Side-chain swaps in a minibinder against a RusA endonuclease

The target is a RusA family crossover junction endodeoxyribonuclease from Rothia.

Target sequence: MQEVSFFVPGVPVPQGSKNAGVRNGRAFMYEANKKHKPWRKKIQDAAEQYRGAFAGETPVHIEETYVFERPPSVKPSKRPHMCVKPDLDKLERSTGDSVSAAKVWQDDSRVVSRFSQKLYEDETHLPLGAHITIREVTE

Starting binder sequence: QKNRPLPDVTMRSKAGRELTAAISVTPDGKIEIRPAKPSQPFTLEDRREFFDKHMPDIFRLARQ

The predicted pose of the binder on its target:
């Protein structure tokens, strides 16, 4: 049974945010968060040390814990736990695509289960960023 | 196309915390697991305990 774990420091950025703009009198769509591509690259770079780790046909399970800085306006006494954007679905999509791009598994069809959660930094001892564990499913 | 919910799973961690996982199956058959409430985060040790104990039954239920 194989298990790998790695940490990606930074501010996790969700995939899929788009805004409309106008340039030279023409409308276009663009990525509203310019931090999205750098964040995906950080995940991919951190995952590349595990290229081919799950290249077999064995199913895998992935766990994703996202740790965010608590904004000063979000008081622990009133809102102790993170219940705001970014949505876990969009963070999961970004992480999954980045790990696939790193060739950690043959393709995402090998992923049969996923655990995910998001926390403010004061709810954990973990540093800010994404904490990722991938393991083979044996049964 | 909606996820199919499975019954929540409650576990008592070795640290004495009672934790509940929300579990569903995607339309393409993948299992999604999250803390049932934001107030109940899972530590790494909680997740290892949970997967050792419950994942075989969850896979069985997901397959029907």
């Amino acid at each position: 049974m194989q298990e790998v774990s790695f940490f990606v420091p930074g501010v996790p950025v969700p995939q899929g945010s788009k805004n409309a703009g106008v340039r030279n009198g023409r409308a276009f769509m663009y990525e509203a968060n310019k931090k999205h591509k750098p964040w995906r690259k950080k995940i991919q770079d951190a995952a590349e040390q595990y290229r081919g780790a799950f290249a077999g046909e064995t199913p895998v399970h992935i766990e994703e814990t996202y740790v965010f800085e608590r904004p000063p306006s979000v008081k622990p006494s009133k809102r102790p736990h993170m219940c705001v954007k970014p949505d876990l679905d969009k963070l999961e999509r970004s992480t999954g695509d980045s790990v696939s791009a790193a060739k950690v598994w043959q393709d995402d069809s090998r992923v049969v289960s996923r655990f995910s959660q998001k926390l403010y930094e004061d709810e954990t001892h973990l540093p800010l960023g994404a904490h990722i564990t991938i393991r083979e499913v044996t049964e | 196309q909606k996820n199919r919910p499975l019954p929540d799973v409650t576990m008592r961690s070795k640290a004495g915390r009672e934790l509940t996982a929300a579990i569903s199956v995607t339309p393409d058959g993948k299992i999604e697991i999250r803390p049932a409430k934001p107030s109940q985060p899972f530590t790494l040790e909680d997740r290892r305990e949970f997967f050792d104990k419950h994942m075989p039954d969850i896979f069985r239920l997901a397959r029907q």

All structures and binding outcomes here are predicted, not measured.

The first mutant carries F51N and F59N in the binder's helix. Phe51 rests against target His61, Glu63 and Phe115, and Phe59 against target Val112 and Val137. This variant is predicted to lose much affinity. Asn51 keeps target His61 and hydrogen-bonds to Glu63, while Asn59 hardly reaches the target. Small polar groups probably cannot replace the rings' packing. The starting design remains the current lead, and stays so until a mutant beats it.

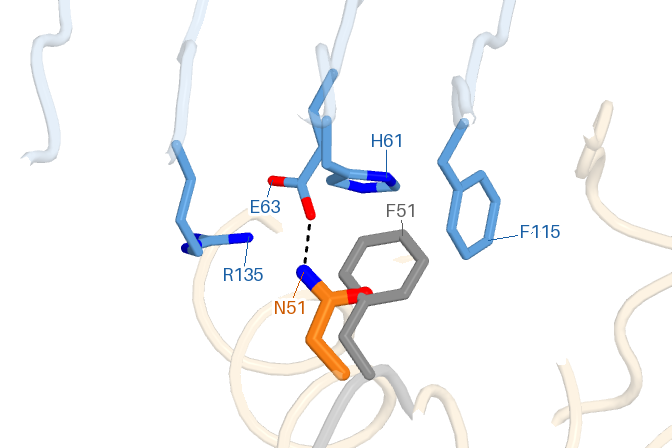
F51N (old side chain gray, new orange) with target His61, Glu63, Phe115 and Arg135 (blue). Only one of the repeated predictions is pictured each time, with dashes for its possible hydrogen bonds; the text counts only contacts that most of the models share.

F42E changes a binder loop residue that leans on target Phe115 and hydrogen-bonds through its backbone to Gln117. The predicted consequence is greatly weakened binding. No reliable bound arrangement emerges, but a carboxylate is plausibly a poor partner for the target's aromatic ring.

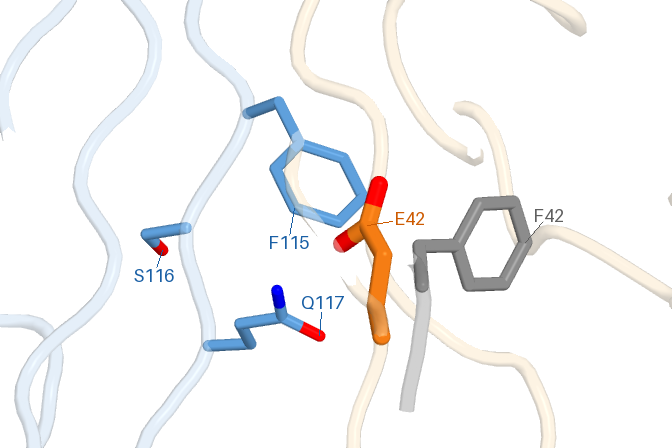
F42E laid onto the lead's pose, with target Phe115, Ser116 and Gln117.

Binder Lys30 hydrogen-bonds to the backbone of target Asp108 and Val111, while binder Met55 grazes target Ser113. K30I and M55L modify both, and computed affinity falls. Ile30 loses those hydrogen bonds, which may outweigh Leu55's new contact with target His61, though neither swap is tested alone.

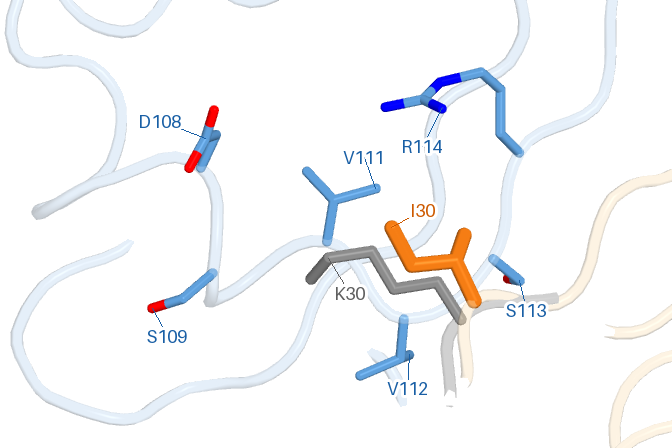
K30I with target Asp108, Val111, Val112 and Ser113.

E32P replaces a binder strand glutamate lying near the like charge of target Glu92. With it, the binder is predicted to bind far less tightly. Its placement becomes uncertain. Proline probably distorts the strand, whose Ile31 and Ile33 pair with the target's backbone.

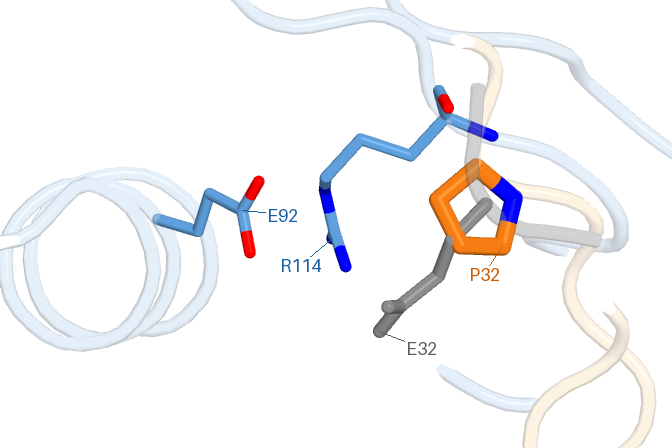
E32P laid onto the lead's pose, with target Glu92 and Arg114.

F51L exchanges the ring touching target His61, Glu63 and Phe115 for a branched hydrocarbon. The F51L variant loses predicted affinity. Leucine reaches the same partners, so the contacts do not explain the loss; the ring's broader face may matter.

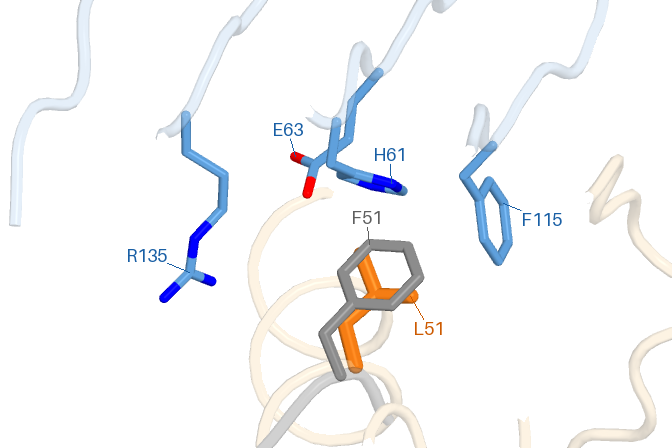
F51L with target His61, Glu63 and Phe115.

R34A and R48N remove two binder arginines. Arg34 touches target Leu88 and forms a salt bridge with Glu92, while Arg48 pairs with target Glu3. The computed result is much weaker binding. The model finds no convincing complex, suggesting that one or both salt bridges help position the binder.

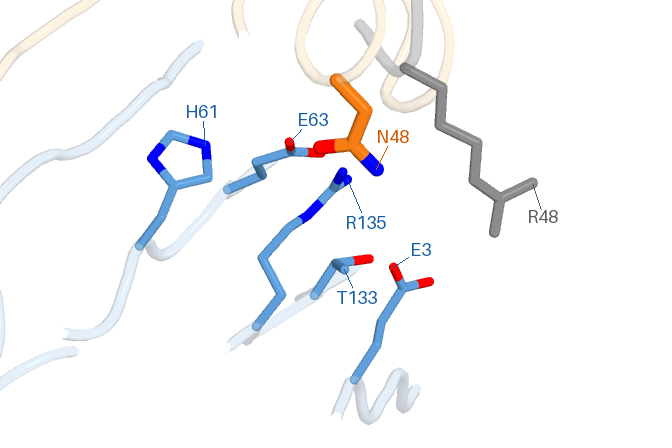
R48N laid onto the lead's pose, with target Glu3, Glu63 and Arg135.

E32Q neutralizes the charge near target Glu92, and F51H changes the ring on target His61, Glu63 and Phe115. Modified this way, the binder drops in predicted affinity. His51 retains only target His61, and binder Arg47 loses its salt bridge to target Glu63. The smaller, more polar ring is the likelier cause.

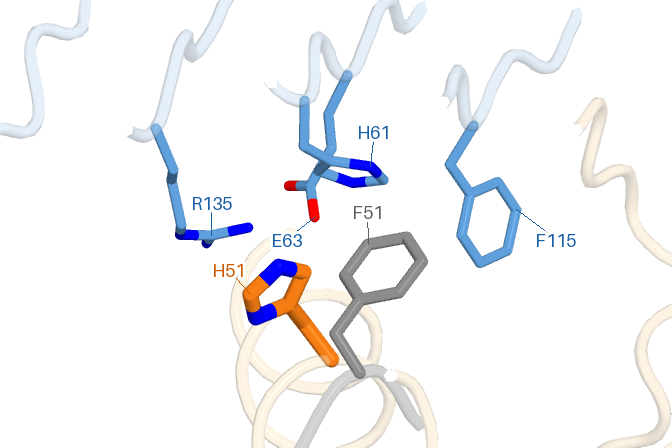
F51H with target His61, Glu63 and Phe115.

F51N now replaces that same ring with no accompanying swap. With it, the binder is expected to bind less tightly. Asn51 only skims the target, and binder Arg47 again loses its salt bridge. The setback is smaller than in the first mutant, implying that F59N adds its own cost there.

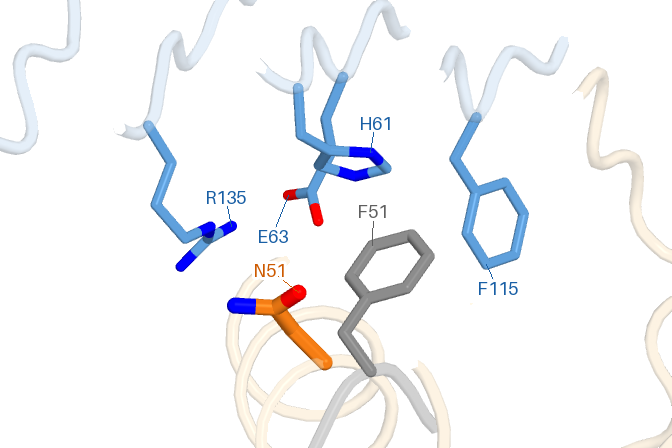
F51N with target His61, Glu63 and Arg135.

R47K alters a binder helix residue that lies against target Phe115 and Glu63 and pairs with the latter's charge. This variant suffers a large loss of predicted affinity. The binder shifts, Lys47 hydrogen-bonds to the backbone of target Glu121 and Thr124, and binder Lys30 loses its hydrogen bonds. Positive charge alone apparently cannot hold the original arrangement.

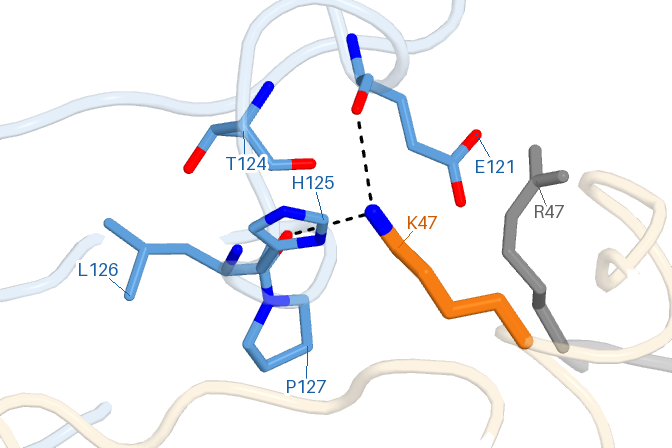
R47K with target Glu121 and Thr124, the old binder laid onto the new pose.

P41G and F42H change the binder loop, where Pro41 touches target Leu119 and Phe42 meets target Phe115 and Gln117. The modelled consequence is weakened binding. Gly41 leaves target Leu119, and His42 merely brushes target Gln117. Lost packing and a floppier loop may both contribute.

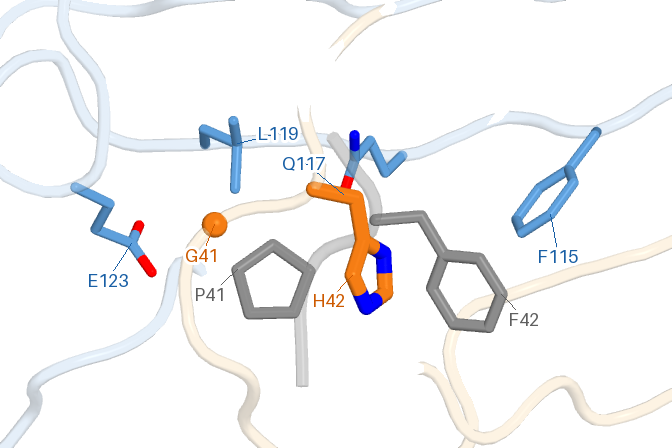
P41G and F42H with target Phe115, Gln117, Leu119 and Glu123.

E32K reverses the charge near target Glu92, while F42Y adds a hydroxyl to the ring on target Phe115. With both in place, computed affinity falls sharply. Yet Lys32 gains a salt bridge to target Glu92, and Tyr42 keeps the old contacts. The contacts leave this loss unexplained, and neither swap can be singled out.

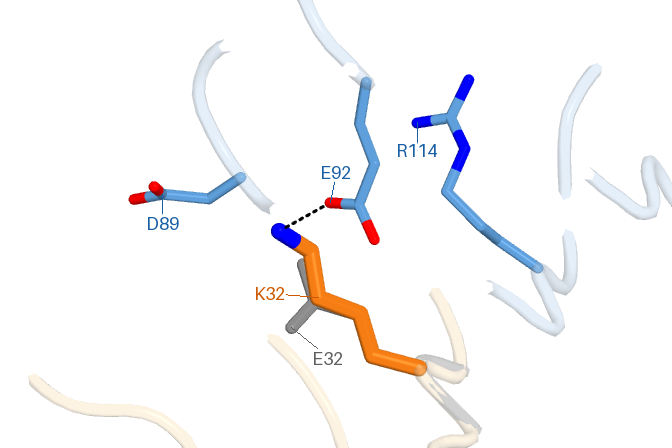
E32K with target Asp89, Glu92 and Arg114.

R48Y and F51Q replace the arginine paired with target Glu3 and the ring on target His61, Glu63 and Phe115. With these swaps, the binder is predicted to bind much less tightly. No dependable complex is modelled, perhaps because the helix gives up a salt bridge and nonpolar packing together.

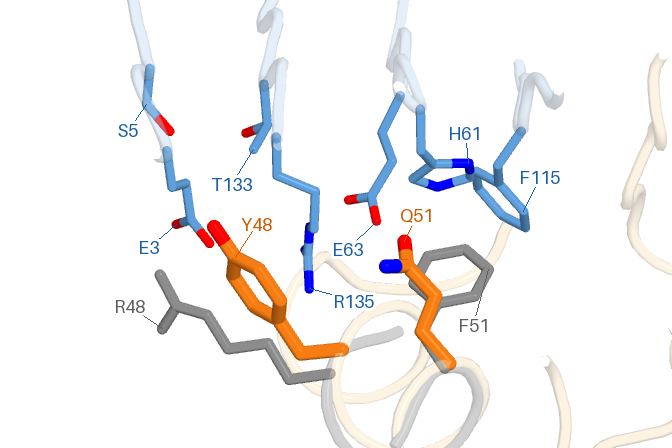
R48Y and F51Q laid onto the lead's pose, with target Glu3, His61, Glu63 and Phe115.

F42N puts a small amide at the loop position touching target Phe115 and Gln117. The F42N variant loses computed affinity. Asn42 hydrogen-bonds to target Gln117 but no longer covers Phe115, suggesting that a polar contact cannot stand in for the ring.

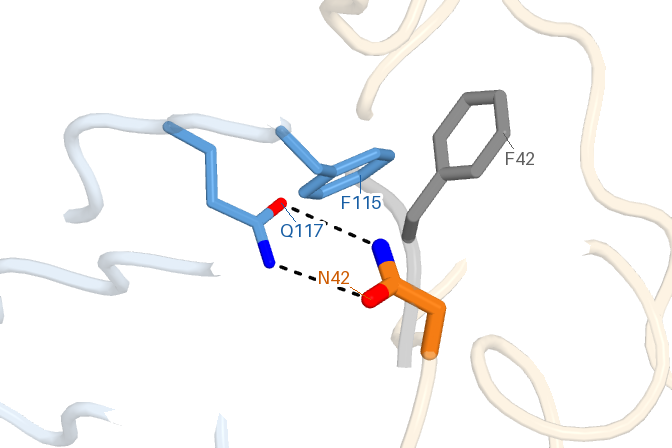
F42N with target Phe115 and Gln117.

E32Q comes next with K37Y. Binder Glu32 sits near target Glu92, while binder Lys37, in a loop, has no lasting target contact. The predicted consequence is strengthened binding, and this mutant becomes the current lead. Gln32 lightly touches target Glu92 and Arg114, Tyr37 finds no steady partner, and binder Phe51 trades target Glu63 and Phe115 for Arg135. Relief of charge repulsion is plausible, although neither swap is isolated and the earlier mutants removing this charge all fared worse, possibly for other reasons.

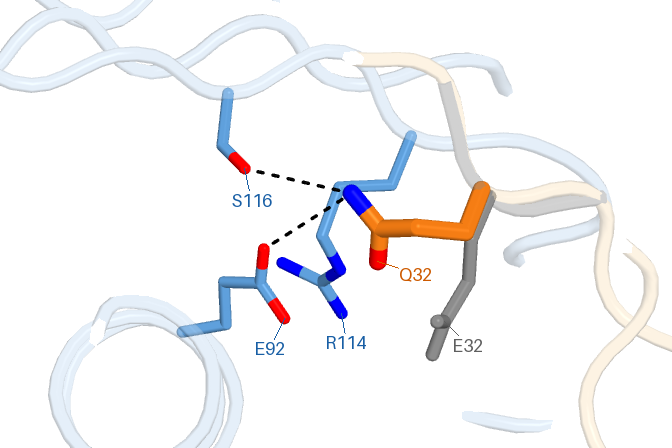
E32Q with target Glu92, Arg114 and Ser116.

On this lead, P38L and F42Q replace the loop proline on target His81 and the ring on target Phe115. Predicted affinity drops steeply. Leu38 only grazes target Gln117, Gln42 has no stable contact, and binder Pro41 leaves target Leu119. The loop seems to lose its nonpolar footholds.

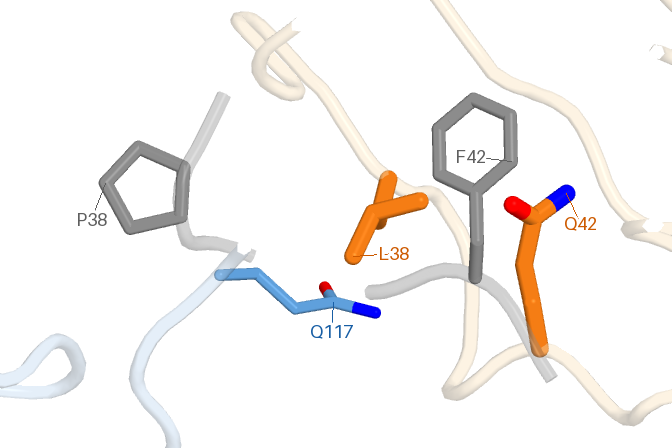
P38L and F42Q with target Gln117, the old binder laid onto the new pose.

R47M replaces the arginine that, in the current lead, rests on target Glu63 and Phe115, with a salt bridge to Glu63 and a hydrogen bond to Thr65. With R47M, the binder is predicted to bind more tightly, and the swap joins the current lead. Met47 keeps the packing but neither polar interaction. Taken with the lysine result, this suggests that nonpolar fit matters more here than charge.

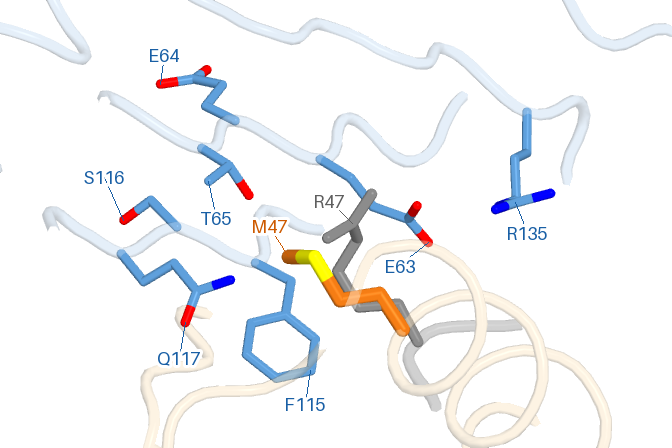
R47M with target Glu63, Thr65 and Phe115.

P35K and R48A change a strand proline touching target Phe115 and Gln117, and the arginine that pairs with target Glu3 and now leans on Arg135. This variant is predicted to lose much affinity. Lys35 gains a backbone hydrogen bond with target Ser116 but leaves Phe115, Ala48 holds no contact, and binder Pro38 releases target His81. Either swap could be responsible, and neither is kept.

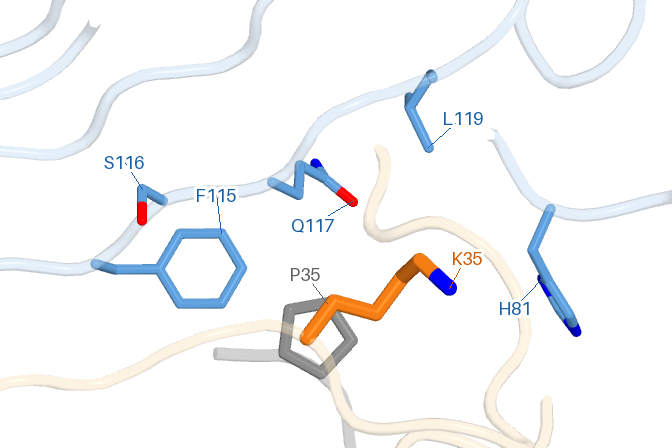
P35K with target His81, Phe115, Ser116 and Gln117.

The best design carries E32Q, K37Y and R47M, and is predicted to bind far better than the start, with a confidently modelled interface.

Final binder sequence: QKNRPLPDVTMRSKAGRELTAAISVTPDGKIQIRPAYPSQPFTLEDMREFFDKHMPDIFRLARQ

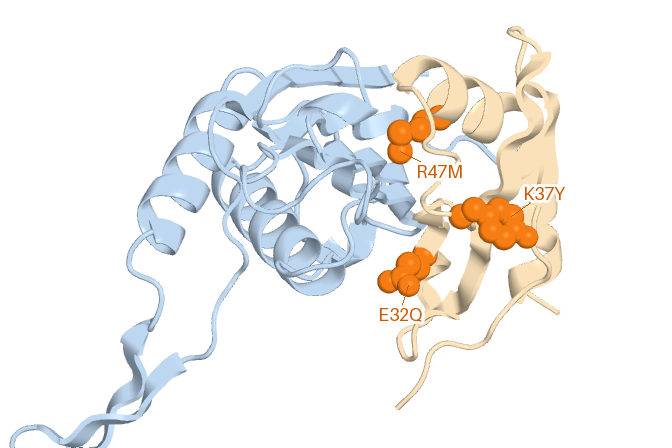
The final complex, with the target pale blue, the binder pale orange and the changed side chains as orange spheres.

The predictions favor a binder strand whose Ile31 and Ile33 pair with the backbone of target Val112, Arg114 and Ser116. Along it, they favor Lys30 donating hydrogen bonds, a neutral Gln32 and a positive Arg34 near target Glu92, and Pro35 on target Phe115. In the binder's loop, Pro38 and Pro41 rest on target His81 and Leu119, while Phe42 covers target Phe115. In the binder's helix, the preference is for uncharged Met47 on that same ring, Arg48 opposite target Glu3, and large nonpolar rings at Phe51 and Phe59, near target His61 and Val112 respectively.

Several of these preferences rest on paired swaps. The clearest predicted things to avoid in the binder come from single ones: proline at position 32, lysine at 47, and smaller or polar replacements for Phe42 and Phe51.